# Editing a nanobody against a Rhodomicrobium helix-turn-helix domain protein

Target sequence: MPDKSLSSETSPAEPPKRKRALPVLAKKRAPDSQPEREIFARNLRKSRIDAGLSQRELAAVTGIAQAHISELENAMHNVCIDTMVKLAQAMRKPLFQMFQP

Starting nanobody: EVQLLESGGGLVQPGGSLRLSCAASGRTSRIAFMAWFRQAPGKERELVSEITVGGRTYYADSVKGRFTISRDNSKNTLYLQMNSLKPEDTAVYYCNAEGVEFIGTVQYWGQGTLVTVSS

Predicted starting complex, target first:
């Protein structure tokens, strides 16, 4: 027997919010990613290609492992500010440009 | 920790050619850019051409089509082929390298080689 008075999820009566709640769960679309990390990753890849550098070449000049550069370009890791600066310097980019959308 | 030594300068007539070389030695693995600058008497030093370790190049407008920068990574040597030389190309030419260090970047300079274009 379907019970819907409920249509339970019957929306109207629910102003909850005390928020319950946790509408936060409704944001699960990107719970573990941060826009800045994704922006940095895209700018890193674009800037590297614009500078004519392979990941391996960028690794050699910065001393950062090539695998790490690959992970950063795929937004798979946090990156500390010293690493961001070193990468940006190798490509002659001011750091703020690495965060422009 | 990186030393740069230029060679190949000299006297040449207008329309002639010269090839400059810059041998880099020392801890060259962190060099991301190498370049040629020049300074004519009474003028500021200016960028002539630059090359990344990946081979991307830049040329000042005044030398485009006449000069060619190249790099031999196996010999750590930078070259500048200068063709169709003009009197206004007369200058001391400096090799430059920019390395990425643990803190910031460092620029290294050679001592320069004189190029005179005169009839």

All structures and binding effects here are computed predictions, untested by experiment.

## CDR loops at the target's helix ends

Q: Round 1. Up, down or flat: how does Thr52Val + Gly104Leu affect binding?

A: Flat, by prediction, so the parent sequence, meaning the best design so far, stays. Binder position 52 trades a hydrogen bond to the backbone of target Ala51 for packing against Leu53. Binder Leu104 adds a backbone hydrogen bond to target Gln89, and neighboring CDR3 residues gain packing. Gains and losses may cancel.

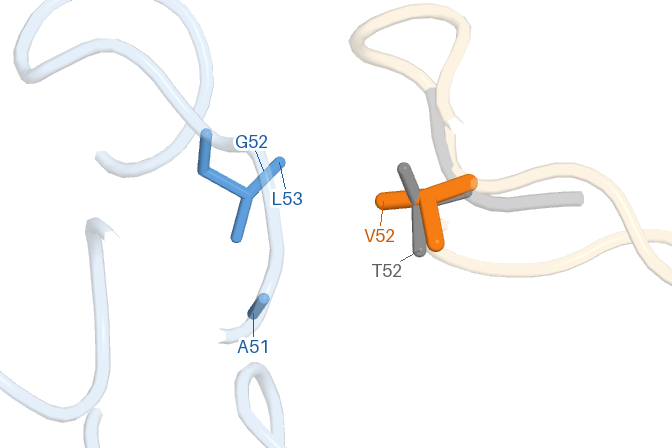
Thr52Val, with the old side chain gray, the new one orange, and target Ala51, Gly52 and Leu53 blue. Each close-up shows one of several predicted models, with close polar atoms joined by dashes; the text follows the consensus of the predictions, so the two can differ.

Q: Round 2. What happens to affinity when Phe33Tyr is introduced?

A: Predicted affinity rises, and the edit is kept. In CDR1, Phe33 rests against target Ala90, Met91 and Arg92. Tyrosine retains the Arg92 contact and hydrogen-bonds to the Ala90 backbone, so its hydroxyl probably anchors the ring at this helix end.

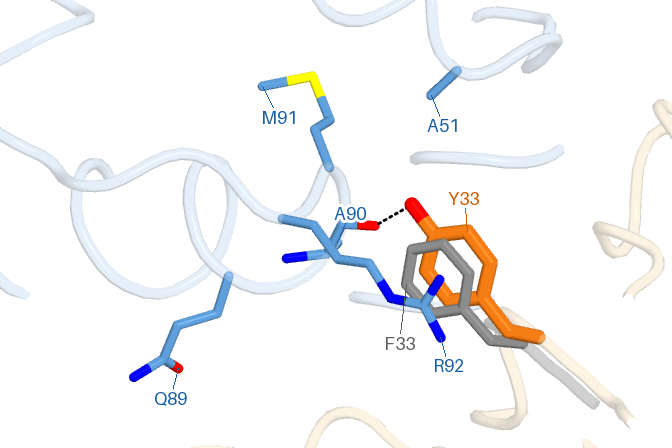
Phe33Tyr beside target Ala90, Met91 and Arg92.

Q: Round 3. Is Val53Phe bad news for binding?

A: Yes, predicted binding weakens, and the edit is dropped. In CDR2, Val53 contacts target Glu57, while phenylalanine also reaches Ala60 and Val61. The broader contact does not explain the loss.

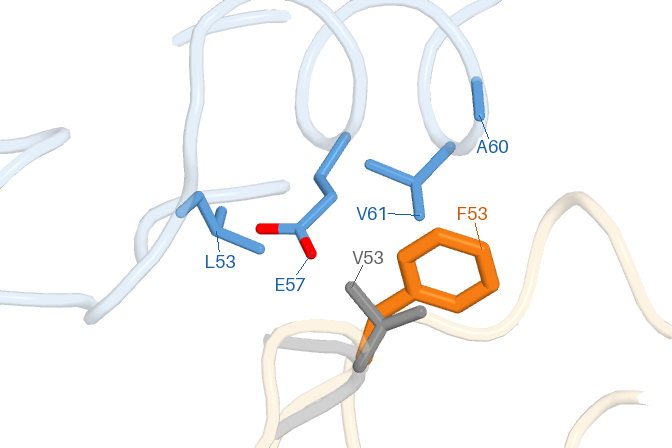
Val53Phe beside target Glu57, Ala60 and Val61.

Q: Round 4. Does Ser29Gly + Arg30Ser + Gly54Met + Thr105Ile bind more tightly than the parent sequence?

A: No, about as tightly in the model, so the parent stays. The binder sits differently: position 30 leaves target Val61 and Thr62, and binder Met54 covers them instead. Binder position 105 moves from target Gln89 to Arg92 and Pro94, while position 29 remains marginal. Removing binder Arg30 may ease repulsion from target Lys86, but no net benefit appears.

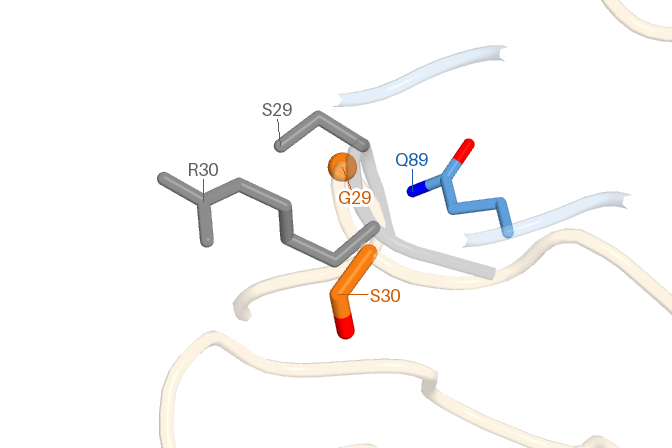
Arg30Ser + Ser29Gly near target Gln89, with the old binder overlaid on the new pose.

## CDR2 and the surface from target Asp50 to Val61

Q: Round 5. Up, down or flat: where does Thr52Asn + Arg56Lys take binding?

A: Up, by a large predicted margin, and both edits are kept. Binder Thr52 only grazes the target in this parent, whereas Asn52 hydrogen-bonds to the backbone of target Ala51 as the pose shifts. Binder Lys56 preserves arginine's bond to the target Asp50 backbone and lies against Ala51 instead of Gly52. Asparagine's amide plausibly suits this exposed backbone, though neither edit is tested alone.

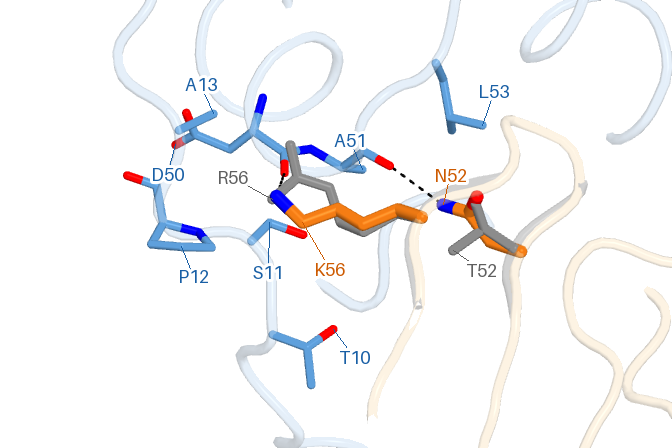
Arg56Lys + Thr52Asn near target Asp50, Ala51 and Leu53, with the old binder overlaid on the new pose.

Q: Round 6. What happens to affinity with Arg30Gly + Val53Phe + Tyr58Val + Phe102His?

A: Computed affinity rises, and all four edits carry forward. The pose shifts, and binder Phe53 spreads over target Glu57, Ala60 and Val61, while binder positions 30 and 32 give up their packing on Val61. Binder Val100 gains contact with target Gln89; His102 is peripheral, and Val58 has no consistent partner. Val53Phe alone is unfavorable in round 3, so either its value depends on context or the other edits outweigh it.

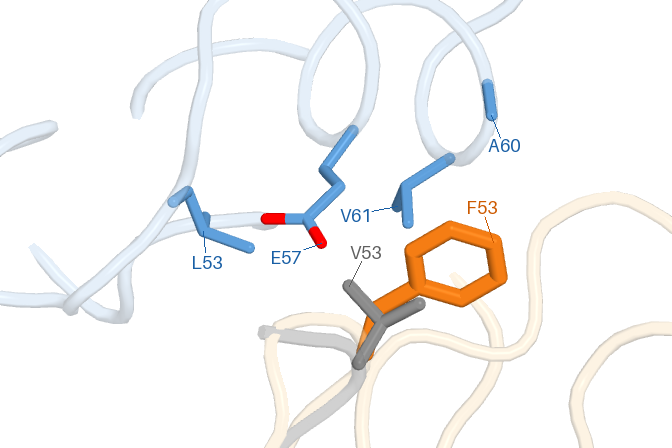
Val53Phe with target Leu53, Glu57, Ala60 and Val61.

## CDR1 and CDR2 around target Ala51 and Arg92

Q: Round 7. Is Tyr33Asp + Asn52Val + Phe53Tyr + Gly104Ser bad news for binding?

A: Yes, very bad news in the prediction, and the parent stays. The variant cannot be placed reliably, so its contacts are unknown. The binder loses Tyr33 and Asn52, which bond to the target backbone at Ala90 and Ala51. That is a plausible cause, but no edit is isolated.

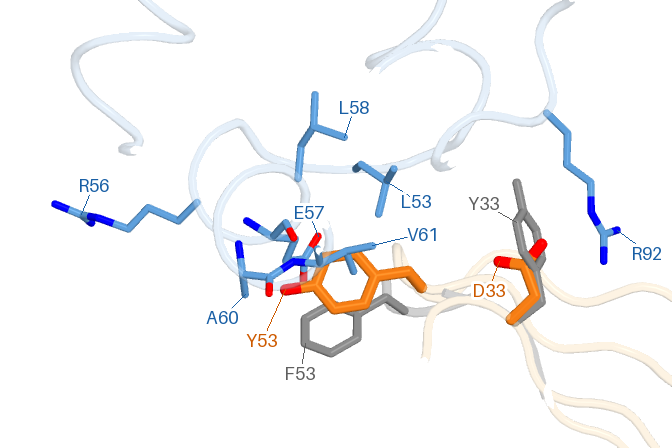
Phe53Tyr + Tyr33Asp overlaid on the earlier pose, near target Glu57, Val61 and Arg92.

Q: Round 8. Does Tyr33Phe + Phe53Lys bind more tightly than the parent sequence?

A: No, it is predicted to bind far less tightly and is discarded. No dependable arrangement emerges. Binder Phe33 lacks the hydroxyl for bonding to target Ala90, and a charged Lys53 may poorly suit the target's nonpolar Ala60 and Val61.

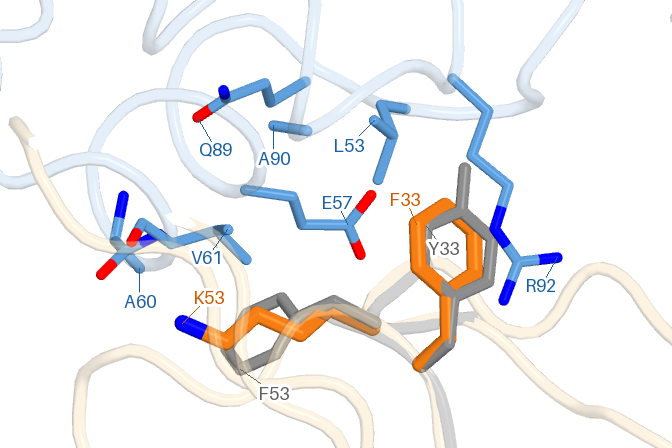
Tyr33Phe + Phe53Lys overlaid on the earlier pose, near target Ala60, Val61, Ala90 and Arg92.

Q: Round 9. Up, down or flat: how does Glu50Gln + Gln107Met affect binding?

A: Down, sharply, in the model, so neither edit is kept. Binder Glu50 forms a salt bridge with target Arg92, which neutral glutamine reduces to a hydrogen bond. Binder Tyr33 also loses its bond to target Ala90. Position 107 has no lasting contact either way, making the lost charge the likelier cause.

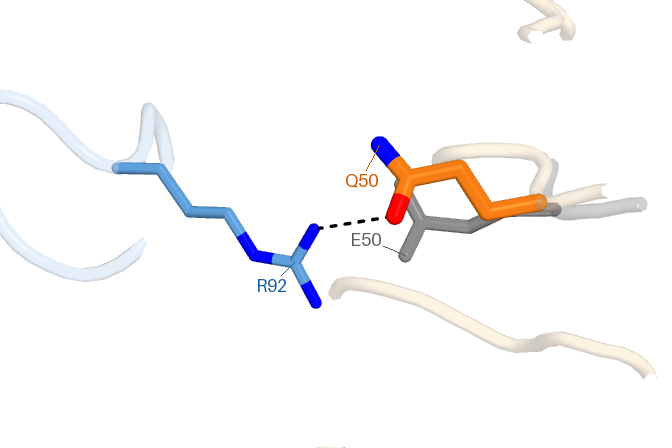
Glu50Gln beside target Arg92.

Q: Round 10. What does Tyr33Phe + Asn52Arg + Phe53Gly + Gly54Asn do to affinity?

A: Predicted affinity falls steeply, and the parent stays. The new placement is uncertain. These edits remove the groups that bond to target Ala90 and Ala51, along with the ring covering Ala60 and Val61, and any of the four could contribute.

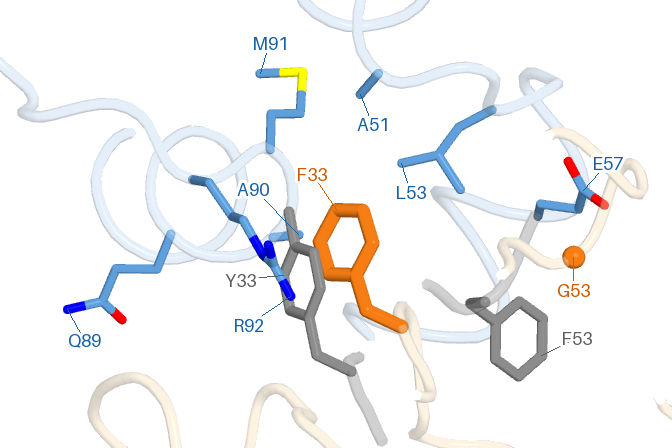
Tyr33Phe + Phe53Gly with target Leu53, Glu57, Ala90 and Arg92.

Q: Round 11. Is Gly54Asn on its own bad news for binding?

A: Yes, expected binding is far weaker, and the edit is dropped. Binder Gly54 only brushes target Gly52, Leu53 and Glu57, yet asparagine leaves no trustworthy pose. Glycine may allow a backbone turn or close approach that asparagine hinders. Met54 appears without net loss in round 4, but with other edits and a different pose.

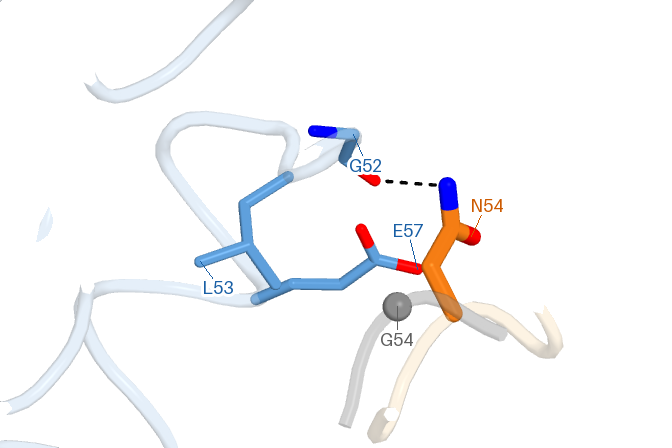
Gly54Asn near target Gly52, Leu53 and Glu57.

## CDR3 and its neighboring loops

Q: Round 12. Does Glu98Gln + Gly104His bind more tightly than the parent sequence?

A: No, less tightly by prediction, so the parent stays. Binder Glu98's salt bridge to target Arg92 becomes a hydrogen bond. At target Gln89, binder position 104 stays marginal, Ile103 gains a backbone hydrogen bond, and Thr105 loses its packing. Together with round 9, this suggests that Arg92 favors having both acidic partners.

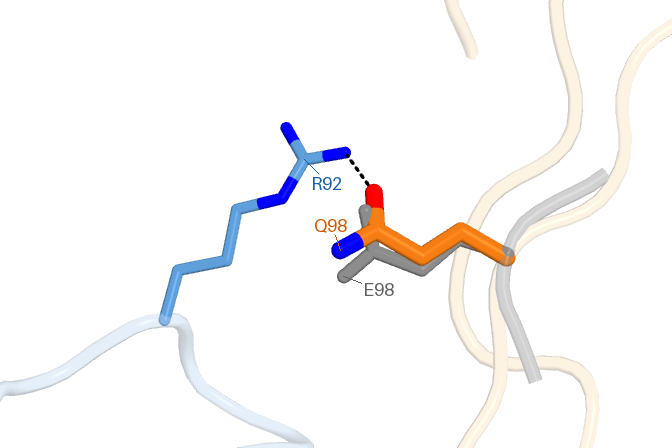
Glu98Gln beside target Arg92.

Q: Round 13. Up, down or flat: where does Tyr33Phe + Gly54Lys take binding?

A: Down, by a large computed margin, and both edits are discarded. The model cannot settle the binder's position. Losing the hydroxyl that bonds to target Ala90 probably hurts, and a long side chain at binder position 54 may disturb CDR2.

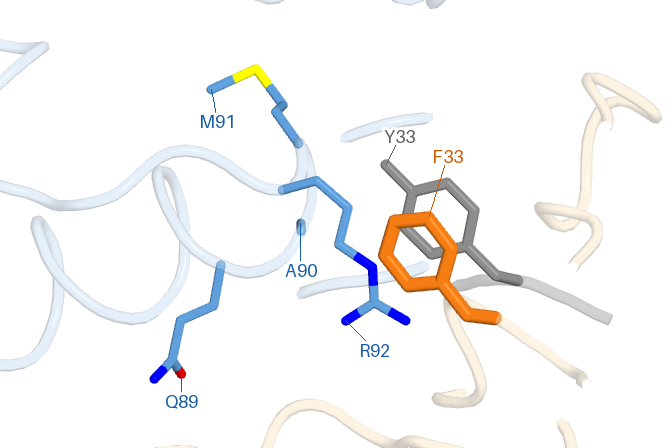
Tyr33Phe with target Gln89, Ala90, Met91 and Arg92.

Q: Round 14. What happens to affinity when Asn52Leu is introduced?

A: Modeled affinity falls greatly, so binder Asn52 stays. The new contacts are unresolved. Leucine is similar in size, but its side chain cannot hydrogen-bond to target Ala51, suggesting that polarity matters in this pose. Valine's tolerance here in round 1 comes with an earlier parent and a second edit.

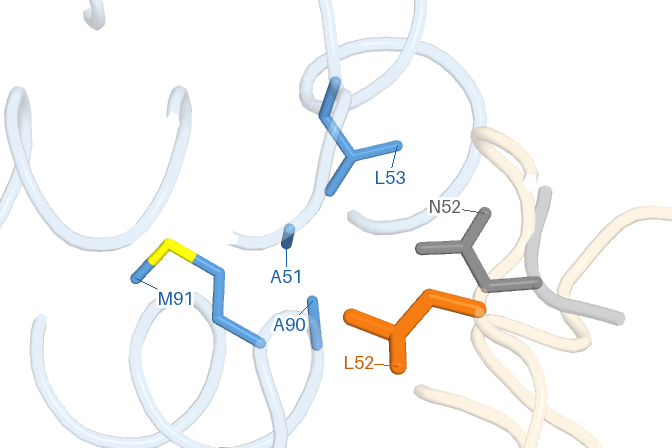
Asn52Leu among target Ala51, Leu53, Ala90 and Met91.

Q: Round 15. Is Asn52Tyr + Val100Tyr bad news for binding?

A: Yes, predicted binding drops heavily, and the parent stays. No convincing pose is found. The binder loses its Asn52 amide, and tyrosine may be too bulky where Val100 meets target Lys86, Gln89 and Ala90. The two effects cannot be separated.

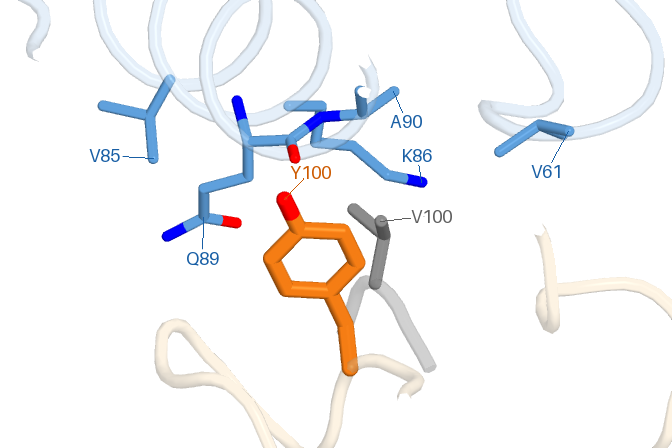
Val100Tyr overlaid on the earlier pose, near target Lys86, Gln89 and Ala90.

Q: Round 16. Does Gly99Arg + Val100Ile bind more tightly than the parent sequence?

A: Yes, more tightly in the prediction, and both edits are kept. Binder Ile100 meets target Lys86, Gln89 and Ala90 just as valine does, and its extra carbon may fill the space better. Binder position 99 has no stable target contact before or after, though arginine could influence the loop's shape. Either edit may be responsible.

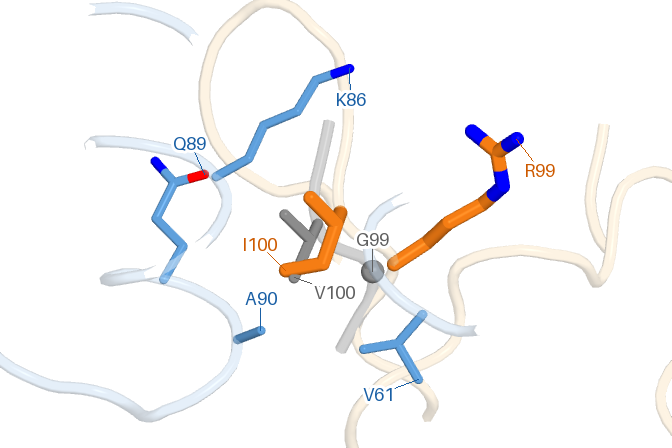
Val100Ile + Gly99Arg near target Lys86, Gln89 and Ala90.

## The whole interface

The best design comes from round 16 and is predicted to bind far better than the start. It carries Arg30Gly + Phe33Tyr + Thr52Asn + Val53Phe + Arg56Lys + Tyr58Val + Gly99Arg + Val100Ile + Phe102His.

Final sequence: EVQLLESGGGLVQPGGSLRLSCAASGRTSGIAYMAWFRQAPGKERELVSEINFGGKTVYADSVKGRFTISRDNSKNTLYLQMNSLKPEDTAVYYCNAERIEHIGTVQYWGQGTLVTVSS

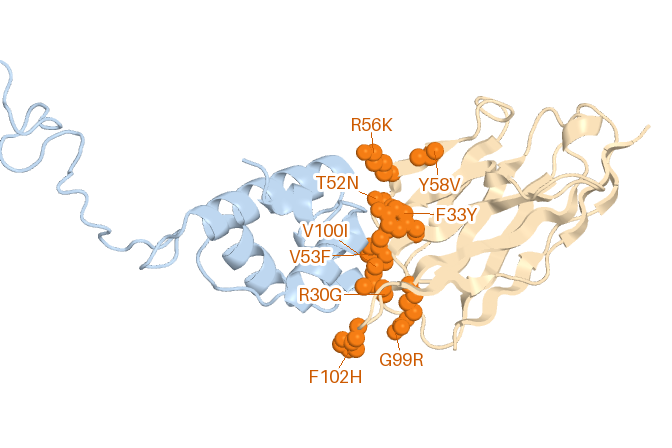
The final complex, with the target pale blue, the binder pale orange, and side chains that differ from the start as orange spheres.

The predictions favor a binder that meets target Arg92 with two acidic side chains, Glu50 and Glu98. They also favor hydrogen bonds from binder Tyr33, Asn52 and Lys56 to the target backbone at Ala90, Ala51 and Asp50, respectively. Around these, a medium-sized aliphatic residue at binder position 100 covers target Lys86, Gln89 and Ala90, with Thr105 alongside. Binder Phe53 covers target Glu57, Ala60 and Val61, but is favored only in company with other edits.

In this pose, the predictions argue against neutralizing either glutamate, removing the Tyr33 hydroxyl, making position 52 nonpolar or bulky, or replacing the binder's Gly54.